# Pairing a minibinder with the edge of LptC

An exposed β-strand edge poses a double chemical problem. Its backbone offers hydrogen bonds to any strand that can line up beside it, while the nonpolar side chains behind it need covering by partners of suitable shape. Here that edge belonged to LptC from Syntrophotalea, the periplasmic protein of the lipopolysaccharide ABC transporter, and the partner was a 66-residue minibinder. All structures and binding effects described here were computed, not measured.

Target sequence: MWTHRPEPVSEPPVDSLPANTDLALQDIQYTETSDGLRRWMLTAKSAAYDDQQSKSTVQDMRVEFFDKQGRVQMTLTSREGVWFSETGEIEARGNVVVKTTEGYTVYTERLRYRSRADEVSTDLPVRVESVNMRLSARGMHYRVKERLLTLDSQVKASLPAGIGN

Starting binder: MATVFLEEDEDGDEYLIVIKDGKLRLYYIDEDDGDLELLEEYDLEDIDFDETIEITPKKAEILFDD

In silico complex, binder last:
Amino acid sequence: MWTHRPEPVSEPPVDSLPANTDLALQDIQYTETSDGLRRWMLTAKSAAYDDQQSKSTVQDMRVEFFDKQGRVQMTLTSREGVWFSETGEIEARGNVVVKTTEGYTVYTERLRYRSRADEVSTDLPVRVESVNMRLSARGMHYRVKERLLTLDSQVKASLPAGIGN
Amino acid sequence: MATVFLEEDEDGDEYLIVIKDGKLRLYYIDEDDGDLELLEEYDLEDIDFDETIEITPKKAEILFDD
């Protein structure tokens, strides 16, 4: 004896989704908290999740990082952000700009954070600018716990010319 | 916060340029024991930023404050 009832299908939003998108959201804000303190806050224009690749993509990303007093110590902006949930890898892509409260600005096209190593890096060209100097290099590594940024190769620096008088 | 450059001249002698606390310091590195000899020190507040020099150091590192 049959007892099945067909359910109506109404999926108009699905027809507008990009390919390989299982979930799409708008006007995203996410706050990461640890030990009762905000660690960072992400905002983005949109987000899309791809279950087959275990990947979340956000558009027009901004991340604010907080110190222990709750003040913004660093901001990151990029055209796109990608989070690979299986590896814990996070990548900022496209016109990546990092500004610190110490007056430094870092420009590159891609930055990758690897949570297991607690390290931010790129193998692409990078520029670092401040009031006192300008640097360029190919590649950099930032070791978060050591607070140490290393420029990998092809380093060029512009310093004030008053040196050597 | 500190910025450190490792430089090498034409003769293979090595130098450190250290930018910290509003000052730029140039050190010679003794090749036998690695001791540092301060050669020059400048206050960055007094430097005319319109004139710059370009260096191509072997290594560059930036240490940020807590």
């Amino acid at each position: 004896m049959w007892t099945h009832r067909p359910e109506p299908v109404s999926e108009p939003p699905v027809d507008s989704l990009p390919a390989n998108t299982d979930l799409a959201l708008q006007d995203i804000q996410y706050t990461e908290t640890s030990d009762g303190l905000r660690r960072w806050m992400l905002t983005a224009k949109s987000a899309a999740y791809d279950d087959q690749q275990s990947k979340s993509t956000v558009q027009d990303m901004r991340v604010e990082f907080f110190d222990k007093q709750g003040r913004v110590q660093m901001t990151l902006t990029s055209r796109e952000g990608v989070w690979f949930s299986e590896t814990g890898e996070i990548e900022a892509r496209g016109n990546v700009v990092v500004k610190t409260t110490e007056g430094y600005t870092v420009y590159t096209e891609r930055l990758r954070y690897r949570s297991r190593a607690d390290e931010v890096s790129t193998d692409l060209p990078v520029r670092v600018e401040s009031v006192n100097m300008r640097l360029s290099a190919r590649g950099m590594h930032y070791r978060v716990k050591e607070r140490l940024l290393t420029l990998d190769s092809q380093v060029k620096a512009s310093l004030p010319a008053g040196i050597g008088n | 916060m500190a910025t450190v450059f490792l430089e090498e001249d034409e003769d293979g002698d090595e130098y450190l340029i250290v930018i910290k606390d509003g000052k730029l310091r140039l050190y010679y590195i003794d090749e036998d024991d690695g001791d540092l000899e301060l050669l020059e020190e400048y206050d960055l507040e007094d430097i005319d930023f319109d004139e710059t020099i370009e260096i191509t150091p072997k290594k560059a590192e930036i240490l940020f404050d807590d």

Throughout, residues numbered 100 or above are the target's, and lower numbers are the binder's. At the start, the binder's last strand paired with the target's backbone at L159, A157, L151, L149 and R147. Each mutant was compared with the parent sequence, meaning the best design up to that point.

## The paired strand and its neighboring loops

The first mutant combined Y to R at position 42, I to A at position 53 and F to L at position 64. Y42 had rested on I163, I53 on L159 and A161, and F64 on Y142, R147 and L149. Predicted recognition of the target was intact, and the parent stayed. The smaller side chains gave up packing on L159, R147 and L149 but kept their strand pairing. A new hydrogen bond from R42 to the A161 backbone may have compensated.

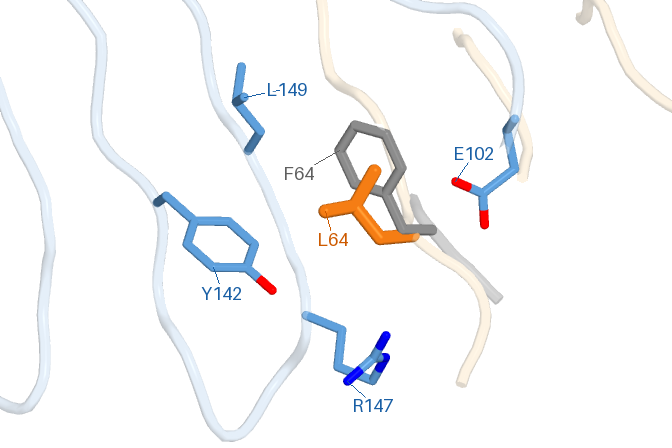
F to L at position 64 near Y142, R147 and L149, with the old side chain gray, the new one orange and target residues blue. The close-ups each come from a single predicted structure, whose polar contacts are dashed; some don't hold up in repeat predictions, and the text doesn't count them.

Next came E to L at position 40, L to D at position 44, I to L at position 47 and P to A at position 57. E40 had no steady contact, L44 grazed N132, I47 lay on P160 and P57 on V155. The modelled interaction benefited, and this mutant became the parent sequence. In a shifted pose, D44 hydrogen-bonded to the backbone of I163 and G164, L47 leaned on I163, and L40 made no steady contact. A57 paired with V155, plausibly because alanine has the backbone NH that proline lacks. No mutation was tested alone, so the credit was shared.

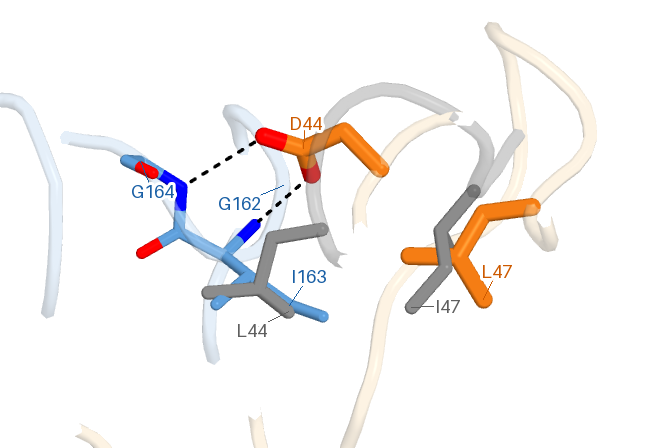
L to D at position 44 and I to L at position 47 near G162, I163 and G164, with the old binder laid onto the new pose.

D to G at position 21 and G to A at position 22 altered a loop that skimmed the target's tail. They came with A to L at position 60, which had fitted against L151 and V155, and F to Y at position 64, which now also touched Y104. This mutant was expected to bind far less avidly than the parent. No reliable complex emerged, though crowding by leucine was one possible cause.

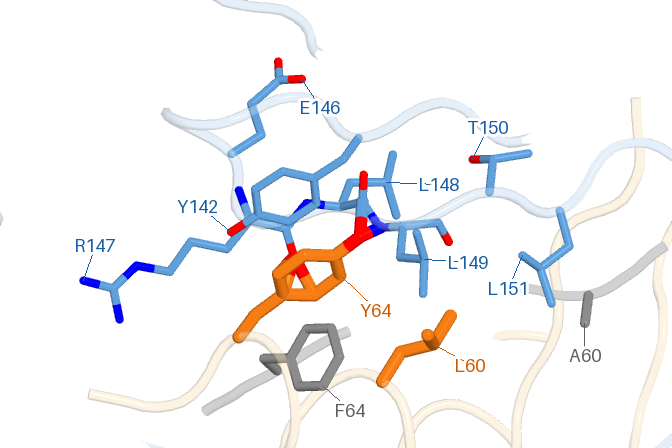
F to Y at position 64 and A to L at position 60 near Y142, R147, L149 and L151.

Another mutant carried D to Q at position 44, E to Y at position 54, L to Y at position 63 and F to L at position 64. D44 had held the tail and F64 its patch around Y142, while E54 and L63 made only glancing contacts. With these mutations, the binder was predicted to bind much worse. The tyrosines reached S158 and L148, but Q44 lost the tail hydrogen bonds and L64 left Y104 and L149. Since L64 had been tolerated earlier, the loss at position 44 was a reasonable suspect.

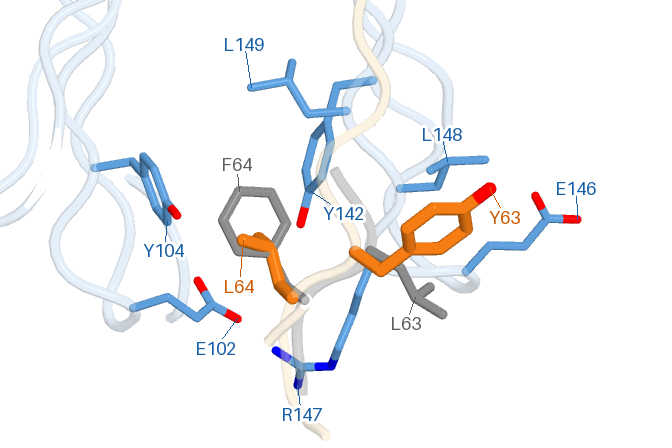
F to L at position 64 and L to Y at position 63 near Y104, Y142, R147 and L148.

K to W at position 23, A to M at position 57 and F to Q at position 64 followed. K23 had brushed I163, A57 had paired with V155, and F64 had covered Y104, Y142, R147 and L149. Their computed effect was to reduce binding sharply, and the pose became uncertain. A polar amide probably suited that largely nonpolar patch poorly.

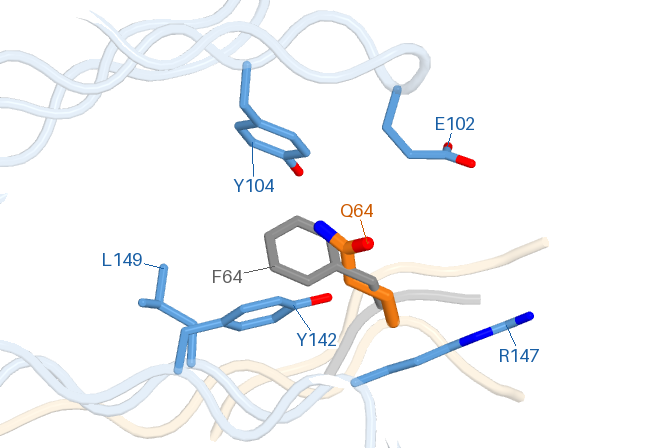
F to Q at position 64 near Y104, Y142, R147 and L149.

L to I at position 47 and A to P at position 57 restored starting residues, alongside T to N at position 56. L47 had contacted I163, A57 had bonded to V155, and T56 had only grazed V155 and K156. In the model, the combination appeared to compromise binding severely. The pose moved, I47 loosened from I163, and D44 lost its bond there. P57 touched V155 without pairing, consistent with a need for the backbone NH.

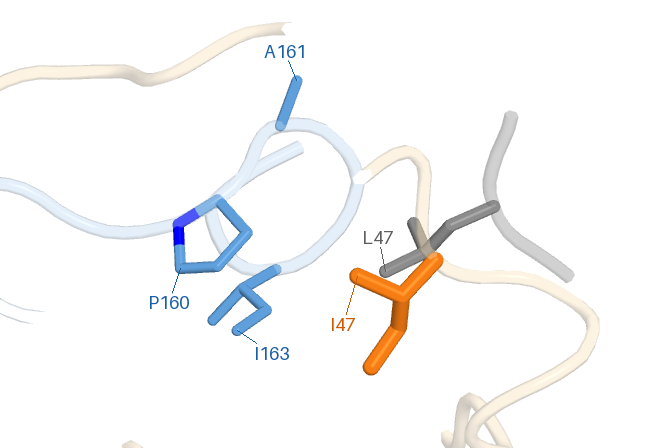
L to I at position 47 near P160, A161 and I163, with the old binder laid onto the new pose.

The next set was G to N at position 22, I to V at position 53 and F to L at position 64. G22 had lain loosely by the tail, I53 against L159 and I163, and F64 in its usual patch. Predicted recognition was much poorer. V53 lost I163 and L64 lost L149, yet N22 gained G164 and N165, and L64 gained E102. These contacts did not explain so large a drop.

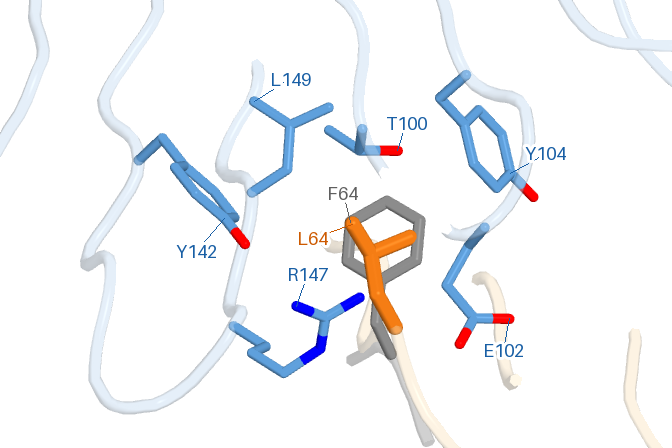
F to L at position 64 near E102, Y104, Y142, R147 and L149.

## The target's tail and the sheet behind the edge

D to Q at position 44 was then combined with K to F at position 59 and I to L at position 62. D44 had bonded to the tail, K59 had hovered near D152, and I62 had nestled against L135 and L149. The computed interaction suffered badly, with no trustworthy pose. Both mutants carrying Q44 had now declined, hinting that a longer, neutral amide replaced the carboxylate poorly.

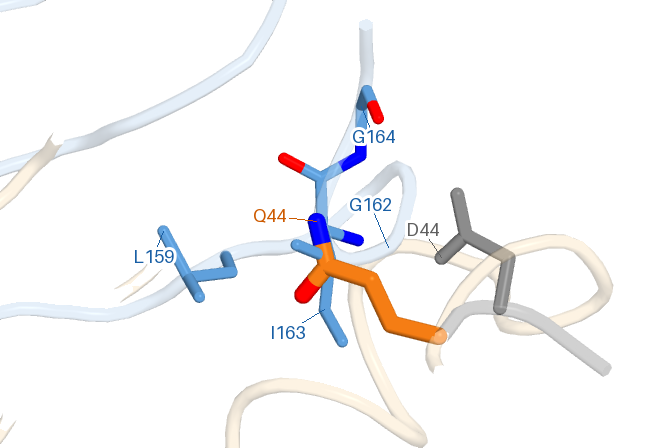
D to Q at position 44 near G162, I163 and G164, with the mutant laid onto the parent's pose.

A further mutant had E to L at position 7, E to T at position 37, T to Y at position 52 and D to E at position 65. Neither glutamate had a steady contact, T52 skimmed S158 to P160, and D65 made a backbone hydrogen bond to R147. It was predicted to bind far less avidly than the parent. Y52 settled on S158 and L159, but the pose shifted and the position 65 bond disappeared. The added packing may not have repaid the rearrangement.

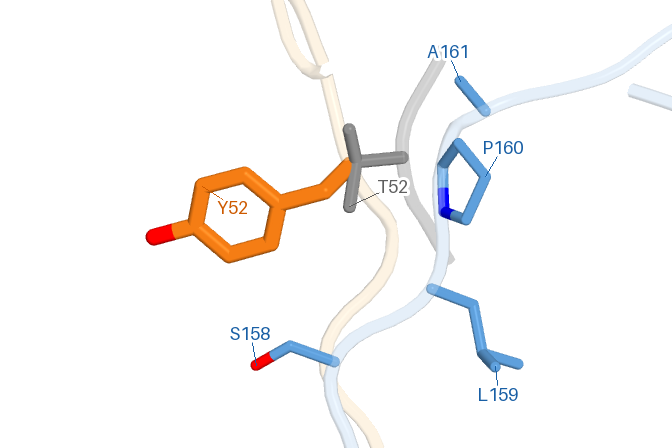
T to Y at position 52 near S158, L159 and P160.

I to M at position 19, D to F at position 44 and I to V at position 62 changed residues that had touched L159, the tail, and L135 with L149, respectively. With them, the binder was expected to bind much worse. M19 added M133, but F44 lost the hydrogen bonds, and the shorter V62 no longer reached L135. L24 and L47 also left I163, suggesting a weaker hold on the tail.

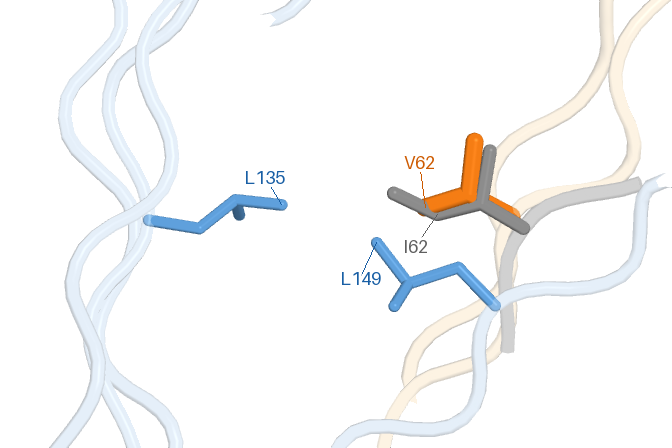
I to V at position 62 near L135 and L149.

K to N at position 20, G to Y at position 22 and L to Y at position 24 came next. K20 and G22 had scarcely met the tail, whereas L24 had pressed on I163. Their modelled effect was a steep reduction in binding. None of the new residues made a firm contact, and D44 and L47 lost their contacts with I163. The bulky rings may have displaced the tail.

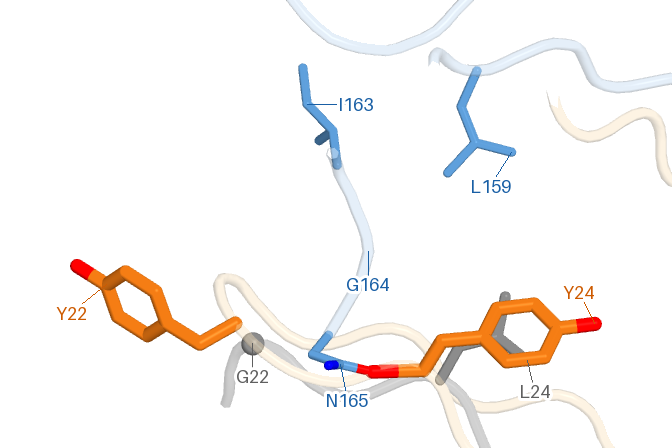
G to Y at position 22 and L to Y at position 24 near I163, G164 and N165.

Then came K to E at position 23, D to W at position 43, E to Y at position 54 and T to Q at position 56. The first two had brushed I163, and the others the stretch from V155 to S158. By prediction, they appeared to compromise binding greatly. Y54 and Q56 now paired with the backbone from R147 to L151, formerly the partner of positions 60 to 64. The strand had evidently slipped out of register, so even lightly engaged positions could matter.

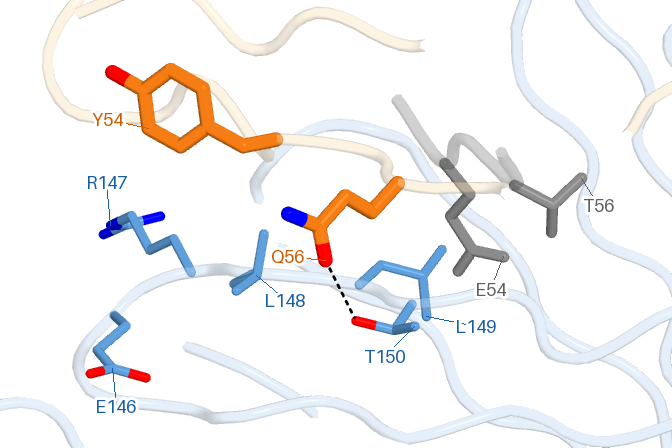
T to Q at position 56 and E to Y at position 54 near R147, L148 and L149, with the old binder laid onto the new pose.

## The surface between M133 and P160, and the strand's far end

F to W at position 49 was tried with E to T at position 61 and L to Q at position 63. In the parent, F49 had no steady contact, E61 lay on T150, and L63 grazed E146 to L148. Predicted recognition was better, and this mutant became the parent sequence. The pose shifted, and W49 spread over N132, M133, R134, S158, L159 and P160 while hydrogen-bonding to the V131 backbone. T61 and Q63 flanked L148, and Q63 bonded to the backbone of E146 and R147. The indole's breadth and NH plausibly helped, though the gain belonged to the whole set.

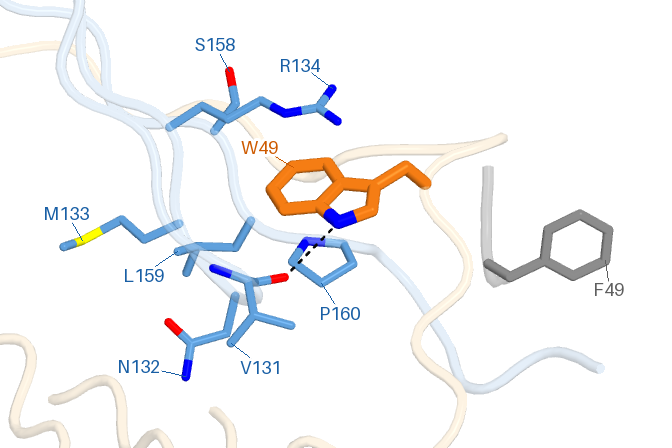
F to W at position 49 near V131, M133, L159 and P160, with the old binder laid onto the new pose.

The next mutant had I to K at position 17, L to Y at position 24, D to G at position 48 and A to R at position 60. I17 had covered M133 and L159, L24 had met N132 and L159, D48 had paired with G162, and A60 had sat against L151 and V155. The predicted interaction suffered heavily, and no dependable arrangement was found. Placing charges at two nonpolar contacts was a likely cause.

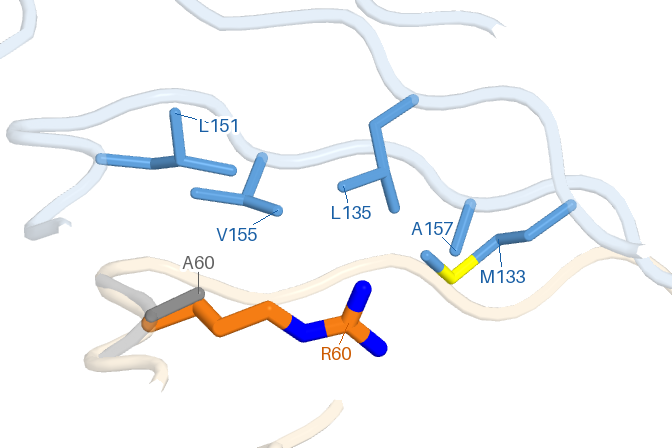
A to R at position 60 near L151, V155 and A157.

D to L at position 44, W to F at position 49 and A to P at position 57 all restored starting residues. D44 had by now bonded to N132, W49 to V131 and A57 to V155. This mutant was expected to bind less avidly than the parent. Much of the packing survived, but each of those hydrogen bonds vanished, suggesting that nonpolar contact alone was an incomplete substitute.

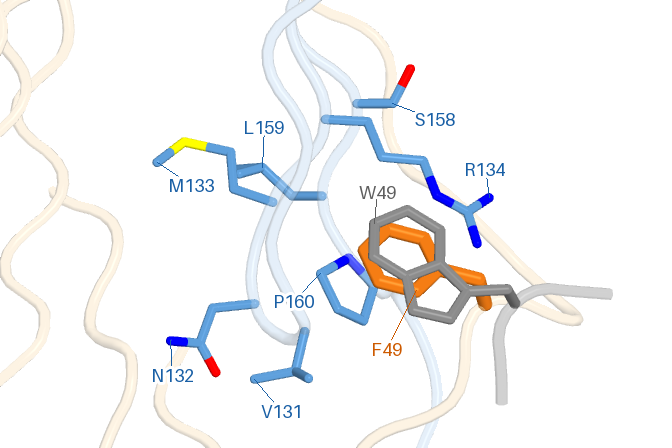
W to F at position 49 near V131, M133, L159 and P160.

L to H at position 6, Y to I at position 42, D to L at position 44 and K to R at position 59 followed. L6 had touched A157, Y42 and D44 had bonded to N132, and K59 had lain on T150 and D152. With these, the binder was predicted to bind far worse. All four contacts faded, and I17 left M133 and L159. Neither aliphatic replacement could offer N132 a side-chain hydrogen bond, which probably contributed.

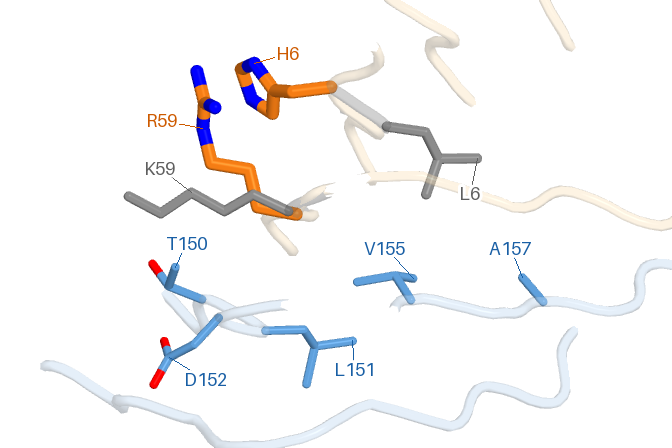
K to R at position 59 and L to H at position 6 near T150, D152 and A157.

Another set comprised A to L at position 2, L to A at position 24, L to F at position 47 and K to Q at position 59. A2 had grazed Y104, L24 had met N132 and L159, L47 had rested on V131, N132 and P160, and K59 on T150 and D152. Their computed effect was to reduce binding. Q59 kept its contacts, but A24 and F47 lost theirs, and D46 and D48 no longer paired with the tail. Leucine's size may have suited both sites better.

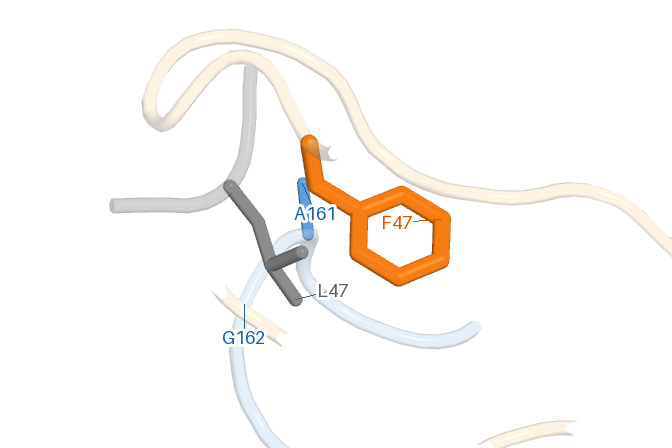
L to F at position 47 near A161 and G162, with the old binder laid onto the new pose.

L to S at position 24 was combined with D to W at position 46 and D to F at position 48. L24 had contacted N132 and L159, and the aspartates had paired with G164 and G162. In the model, this appeared to compromise binding drastically, leaving the pose unresolved. Although the tail pairing used backbone atoms, large rings may have disturbed the loop presenting them.

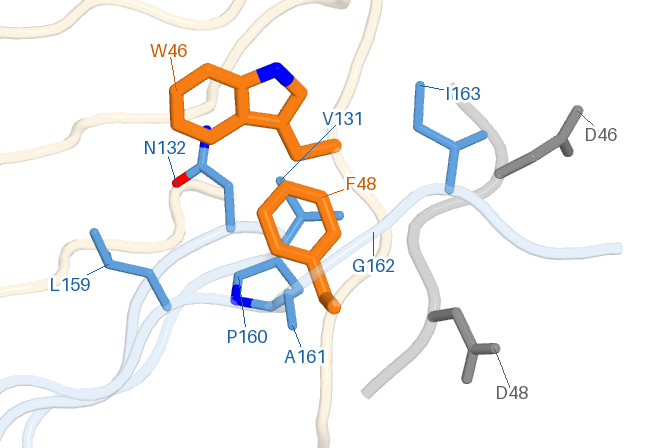
D to F at position 48 and D to W at position 46 near P160, G162 and I163, with the mutant laid onto the parent's pose.

I to H at position 19, E to W at position 51, K to N at position 58 and F to Y at position 64 were tested together. I19 had touched M133, E51 and K58 had paired with A161 and Q154, and F64 had filled its patch. Predicted recognition was much poorer. Both pairings persisted, but H19 traded M133 for N132, and Y64 lost Y142 and L149. Added polarity at these nonpolar sites may have been responsible.

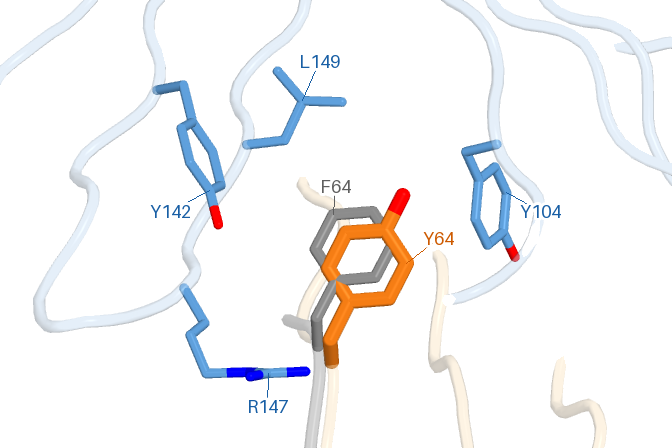
F to Y at position 64 near Y104, Y142, R147 and L149.

## What this site wants

The best design came from the two accepted mutants and carried L40, D44, L47, W49, A57, T61 and Q63. It was predicted to bind far better than the start, with a confidently modelled interface.

Final binder: MATVFLEEDEDGDEYLIVIKDGKLRLYYIDEDDGDLELLLEYDDEDLDWDETIEITAKKATIQFDD

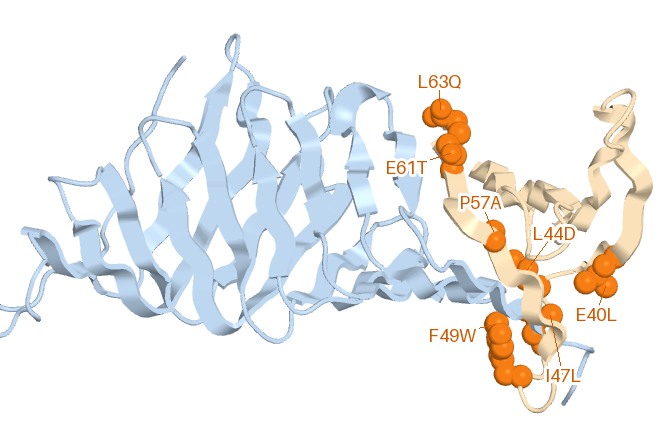
The final complex, with the target pale blue, the binder pale orange and side chains that differ from the start as orange spheres.

Because mutations always came in groups, individual preferences remained inferences. The predictions favored a strand held in register along the target from R147 to A161, with a free backbone NH at position 57 and a small alanine at 60. They favored nonpolar side chains behind it: I17, I19 and L24 over the M133 and L159 surface, I62 against L135 and L149, and F64 beside Y104 and Y142, although leucine was once tolerated there. W49 bridged the V131 and P160 segments, with L47 alongside. Polar groups fitted where they had partners, with Y42 and D44 at N132 and Q63 at the backbone of E146 and R147.

The predictions argued against proline at 57, charged or polar residues at the nonpolar contacts, replacement of D44, and bulky rings in the tail-facing loop positions 22 and 46 to 48.